Side-chain substitutions in a minibinder for GvpR

The target was the gas vesicle protein GvpR from Bacillales.

Target sequence: MEIIKILEVVKTFFGQYIRPVHKITHVHKSDKGWEITVEVIEEKEYMKAHAKDELVGVYSVLLSAELEIVSFQRKSLRARGAILQE

Starting binder sequence: SEEELFAMLDSIIDFEFSVKVYKIIIKILKKEAKKSRGNKRKYRRLKRYIRIFKALKKEEEKQ

Predicted starting complex, target first:
């Protein structure tokens, strides 16, 4: 049940304060609480040179044991149309 | 509570997750369904959500 609440909390936070979540890719229990990996579409029009006109921002989000947002940080940026990296 | 669970599921069901996260959601719902065998309406509703998340997981696996 706790994980379902975490997913809702992260969705709501990003939709209200950042950008709507595109995909949640990872949920991990840590010593400090919970670490969630979130992807959002970064619509940077001036990034016209890459293939798909869309960039995906990958964020690490930290929640406390009380399921409150502690911090978030964009870890990377990738082209949405990029070939899967294996 | 039961109503709180279904409200949260409704809030996330239009969302995209990785295959790993879909598997976690499905596992949680299966455990809840097993505990709910004495409540036919709750059990049937949980099975419906499981079916939906399984279909979404399969769609995600195609990527």
């Amino acid at each position: 049940m706790e994980i379902i609440k975490i997913l809702e909390v992260v969705k709501t936070f990003f939709g209200q304060y950042i950008r709507p979540v595109h995909k949640i890719t990872h949920v991990h229990k840590s010593d400090k609480g919970w670490e969630i990996t979130v992807e959002v579409i970064e619509e940077k029009e001036y990034m016209k040179a890459h293939a798909k006109d869309e960039l995906v921002g990958v964020y690490s989000v930290l929640l406390s044991a009380e399921l409150e947002i502690v911090s978030f940080q964009r870890k990377s940026l990738r082209a949405r149309g990029a070939i899967l990296q294996e | 509570s039961e109503e709180e669970l279904f409200a949260m599921l409704d809030s996330i069901i239009d969302f995209e997750f990785s295959v790993k996260v879909y598997k976690i959601i499905i596992k949680i719902l299966k455990k809840e369904a097993k505990k709910s065998r004495g409540n036919k309406r709750k059990y049937r509703r949980l099975k419906r959500y499981i079916r939906i998340f399984k279909a979404l997981k399969k769609e995600e696996e195609k990527q």

All structures and binding effects described here came from computational predictions, and none was measured.

The first trial, V21W in the binder's second helix, came out far behind the starting design in the prediction. Valine had rested against target residues L7, T25 and H26, whereas with tryptophan the binder could not be placed reliably on the target. The large indole ring probably needed more room than this spot between a target helix and strand offered. The starting sequence remained the working design.

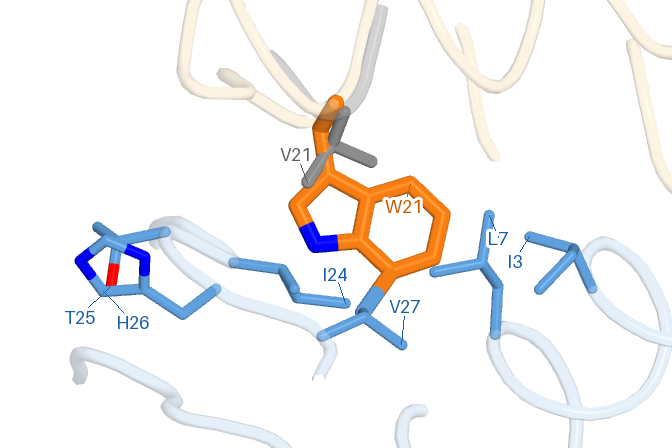
Binder substitution V21W, with the old side chain in gray, the new one in orange, and target residues including L7, T25 and H26 in blue. Only one of the repeated predictions is pictured each time, with dashes for its possible hydrogen bonds; some don't hold up in repeat predictions, and the text doesn't count them.

S18W, in the loop before that helix, was strongly disfavored by the calculation. The serine had formed a backbone-to-backbone hydrogen bond with target I24, while its side chain lay against target T25 and hydrogen-bonded to that residue's backbone. The variant had no dependable binding arrangement, plausibly because tryptophan could not replace a small hydroxyl held close to the target strand.

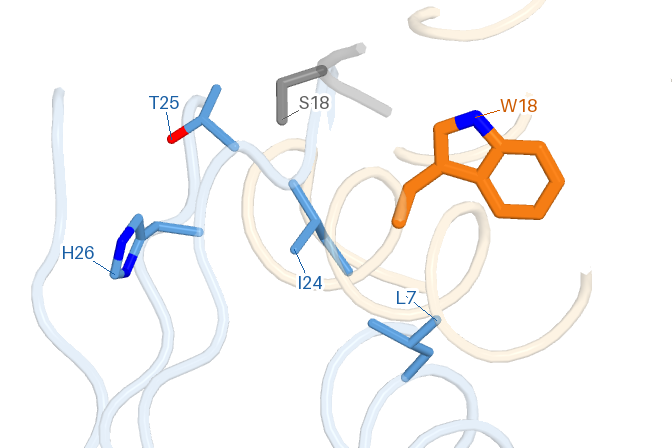
Binder S18W, laid onto the earlier design's pose, with target L7, I24, T25 and H26.

F17Y, one position earlier in the loop, was predicted to improve binding greatly. Tyrosine lay against target L7 and I24 just as phenylalanine had, keeping an aromatic ring on these hydrophobic side chains. Elsewhere, binder I28 lost its contact with target I4. The added hydroxyl may have suited a partly exposed position, but the contacts did not explain the gain. F17Y was carried into the working design.

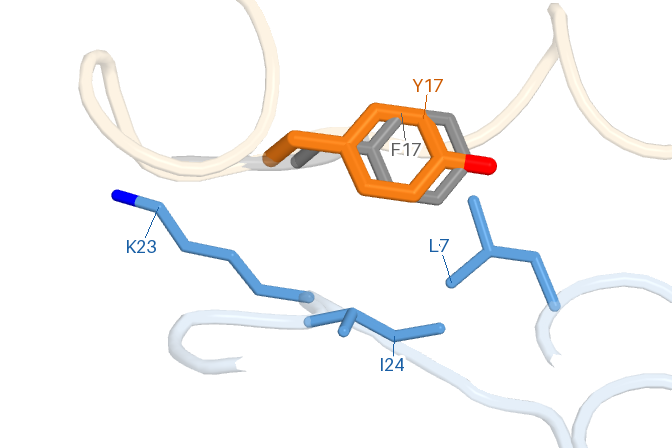
Binder F17Y beside target L7, K23 and I24.

The next trial, L9V in the first helix, came out behind the new working design in the prediction. Leucine had made a hydrophobic contact with target I4, which valine hardly reached. Shortening the side chain likely loosened the packing against the target helix, and leucine stayed.

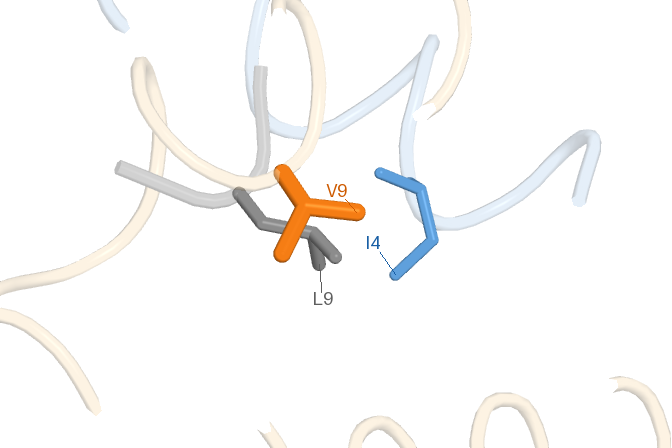
Binder L9V and target I4.

The calculation heavily disfavored S18Q. In place of serine's hydrogen bonds to target I24 and T25, there was no trustworthy model of the complex. Glutamine can also form hydrogen bonds, so polarity alone seemed insufficient. Its amide probably sat too far from the binder backbone to do the work of the serine hydroxyl.

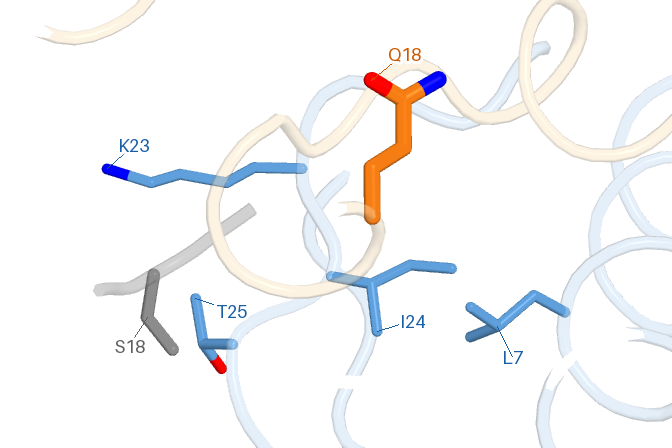
Binder S18Q, superimposed on the earlier design's pose, with target L7, K23, I24 and T25.

V21H was predicted to impair binding severely. In the working design, the binder's valine nestled against target T25, H26 and V27, but histidine left the binder's placement uncertain. Although smaller than tryptophan, histidine still put a flat, polar ring where a compact hydrophobic group had been, and it may have matched the surface in neither shape nor chemistry.

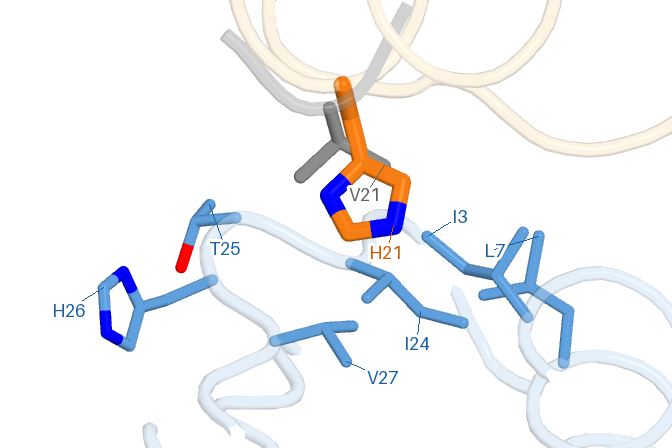
Binder V21H among target residues including T25, H26 and V27.

With V21Y, the design fell far behind in the prediction. Valine's fit against target T25, H26 and V27 again gave way to a complex that could not be modelled with confidence. Tryptophan, histidine and tyrosine differ considerably in polarity, so their shared outcome pointed to ring bulk as the likelier problem. The binder kept V21.

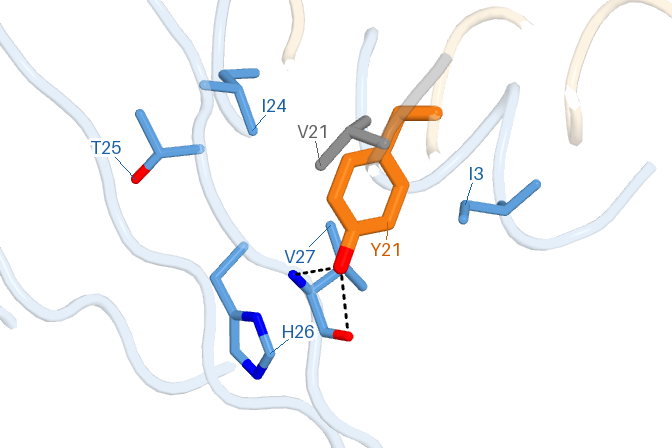
Binder V21Y with target I3 and the strand from I24 to V27.

E60Y, in the third helix, was disfavored by a wide margin in the calculation. Glutamate had formed a salt bridge with target K23, while tyrosine found no consistent partner on the target. Removing the negative charge opposite this lysine probably cost the third helix its hold on the target strand.

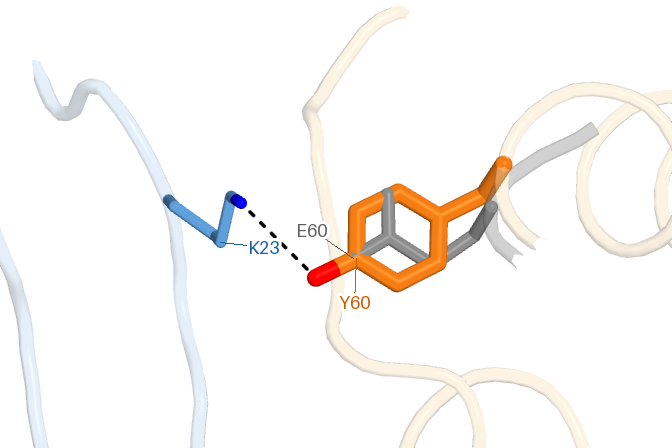
Binder E60Y and target K23.

K20L, in the second helix, was predicted to impair binding. Lysine had lain against target H26, and leucine only grazed it. Lysine's long, flexible chain may have reached the histidine in a way that branched leucine could not, despite being more hydrophobic. The working design still carried only F17Y.

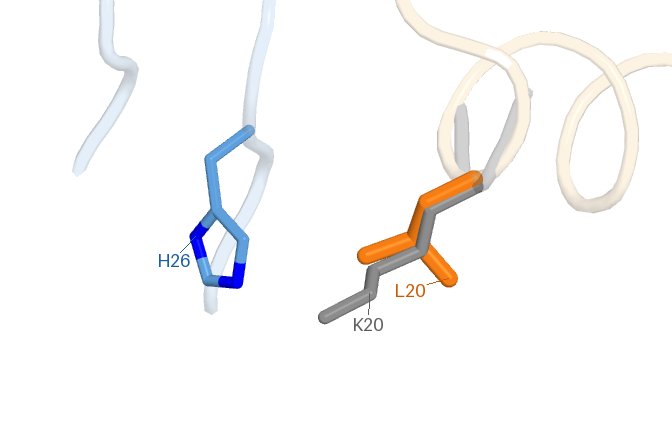
Binder K20L next to target H26.

Back in the loop, S18G came out far behind in the prediction. Glycine preserved the backbone hydrogen bond with target I24 but lost both the packing against target T25 and the hydrogen bond to its backbone. This suggested that the serine side chain mattered in its own right, although glycine's flexibility may also have unsettled the loop.

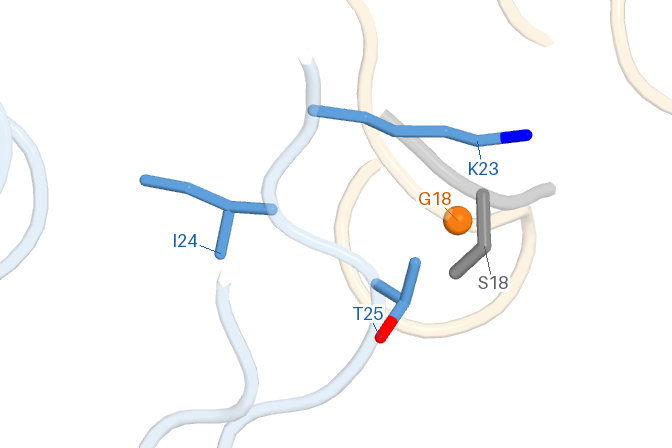
Binder S18G alongside target K23, I24 and T25.

F15G, in the same loop, was favored by the calculation. Phenylalanine had leaned on the target's K11 and V21, whereas glycine made only a glancing contact with that lysine. The reduced contact did not explain the improvement. One possibility was that glycine let the loop adopt a more comfortable backbone conformation. The working design now carried F15G/F17Y.

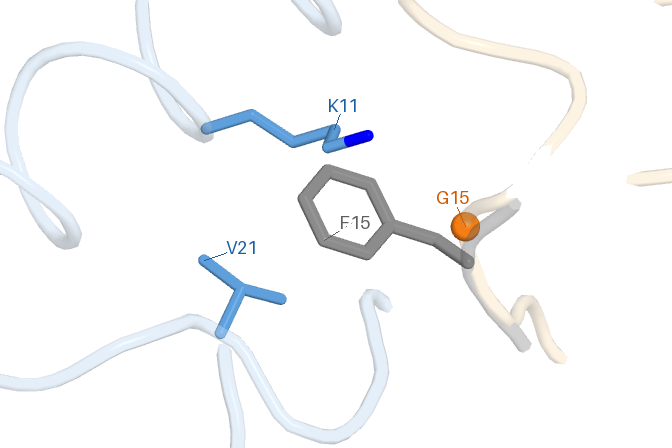
Binder F15G with target K11 and V21.

On that background, S18A was predicted to impair binding sharply. Serine had still been hydrogen-bonded to target I24 and T25, and the alanine variant had no reliable position on the target. Alanine is essentially serine without the hydroxyl, so neither extra bulk nor glycine-like flexibility was a likely cause. This was the clearest sign that the hydroxyl's bond to the target T25 backbone mattered.

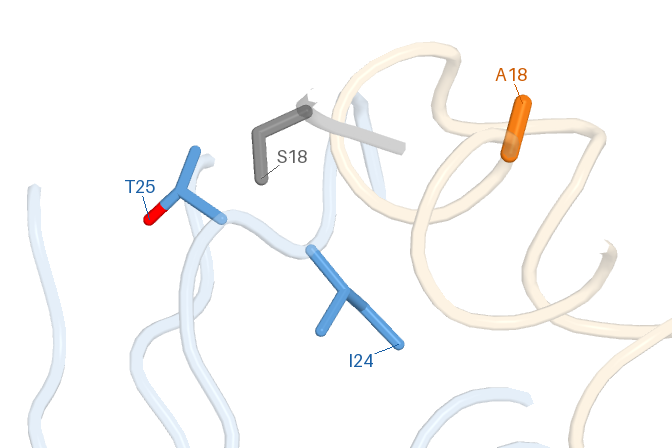
Binder S18A, laid onto the earlier design's pose, with target I24 and T25.

L5I, in the first helix, came out about level with the working design in the prediction. Isoleucine touched target M1 as leucine had. Nearby, binder S11 gained a contact with target E8, while binder L9 lost its contact with target I4. Either hydrophobic isomer appeared adequate here, and the substitution was not kept.

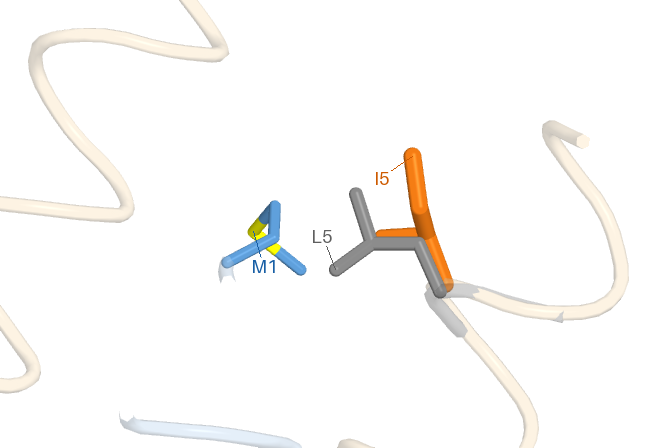
Binder L5I beside target M1.

The calculation strongly disfavored S18Y. Tyrosine kept the backbone hydrogen bond with target I24 and lay against target K23 and T25, but the hydrogen bond to the T25 backbone was gone. Binder V21 also lost contact with target T25. The ring's packing apparently could not make up for the missing serine interaction, consistent with the other replacements at this position.

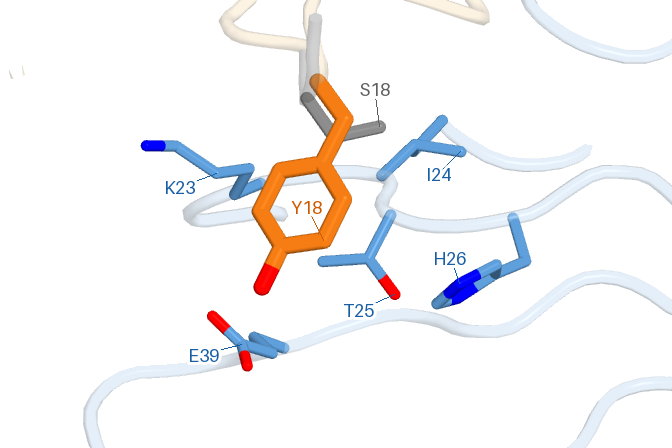
Binder S18Y among target residues including K23, I24 and T25.

I28A, in the second helix, came out ahead in the prediction. Isoleucine had sat against target M1 and I3, which alanine only brushed. Along the same helix, binder V21 gained a contact with target V27, and binder I25 lost its contact with target I4. The smaller side chain may have allowed the helix to settle more favorably toward the target strand. I28A joined the working design.

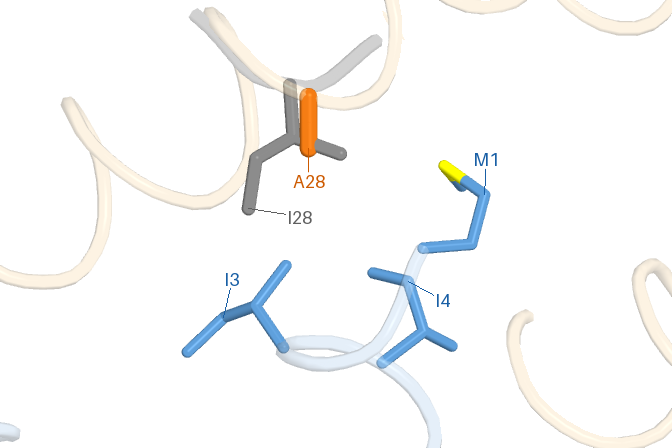
Binder I28A with target M1, I3 and I4.

E16F, in the loop, left predicted binding essentially unchanged. Like glutamate, phenylalanine rested against target K23 and formed a backbone hydrogen bond with target I24. Neither interaction required a negative charge, which may explain why this glutamate was replaceable while the salt-bridging binder E60 was sensitive. The substitution was not carried forward.

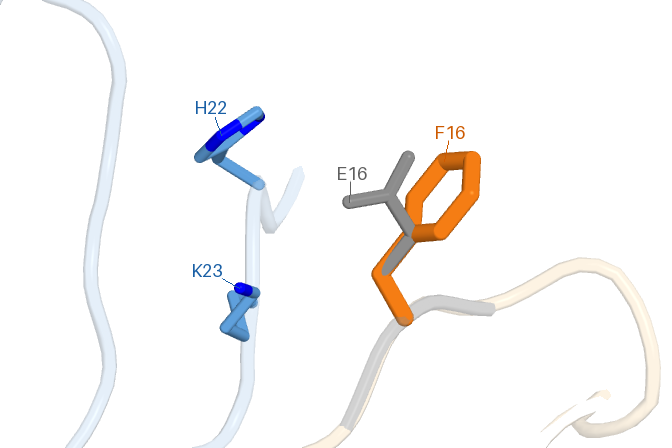
Binder E16F near target H22 and K23.

The best design overall carried F15G/F17Y/I28A. It came out far ahead of the starting design in the prediction, and its interface was modelled with confidence.

Final binder sequence: SEEELFAMLDSIIDGEYSVKVYKIIIKALKKEAKKSRGNKRKYRRLKRYIRIFKALKKEEEKQ

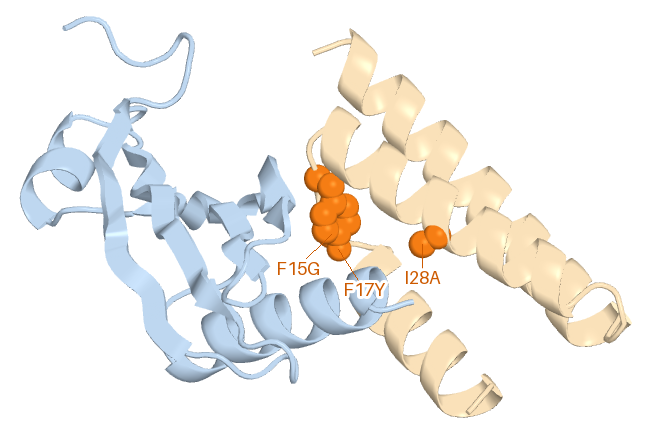
The final complex, with the target in pale blue, the binder in pale orange and the side chains that differ from the start as orange spheres.

Taken together, the predictions favored a binder whose loop paired with the target strand around I24 and T25. Binder positions 16 and 18 supplied the backbone hydrogen bonds. Position 16 accepted either glutamate or phenylalanine, but position 18 strongly preferred serine to every alternative tried, probably for its hydroxyl. Between them, tyrosine was much preferred to phenylalanine against target L7 and I24. Beside the loop, the calculation favored compact valine at binder position 21, lysine over leucine at 20, and glutamate at 60 opposite target K23.

Against the target helix, the favored surface was largely hydrophobic, with leucine or isoleucine at binder position 5 and leucine rather than valine at 9. Binder M8, I12, I24 and I25 added to that surface in the final model, and binder D14 formed a salt bridge with target K11, though none of these was varied. More bulk did not reliably help, since glycine at binder position 15 and alanine at 28 were favored despite touching the target less. For predicted binding, the main things to avoid were replacing the binder's S18, putting a ring at position 21 and giving up the salt bridge from position 60.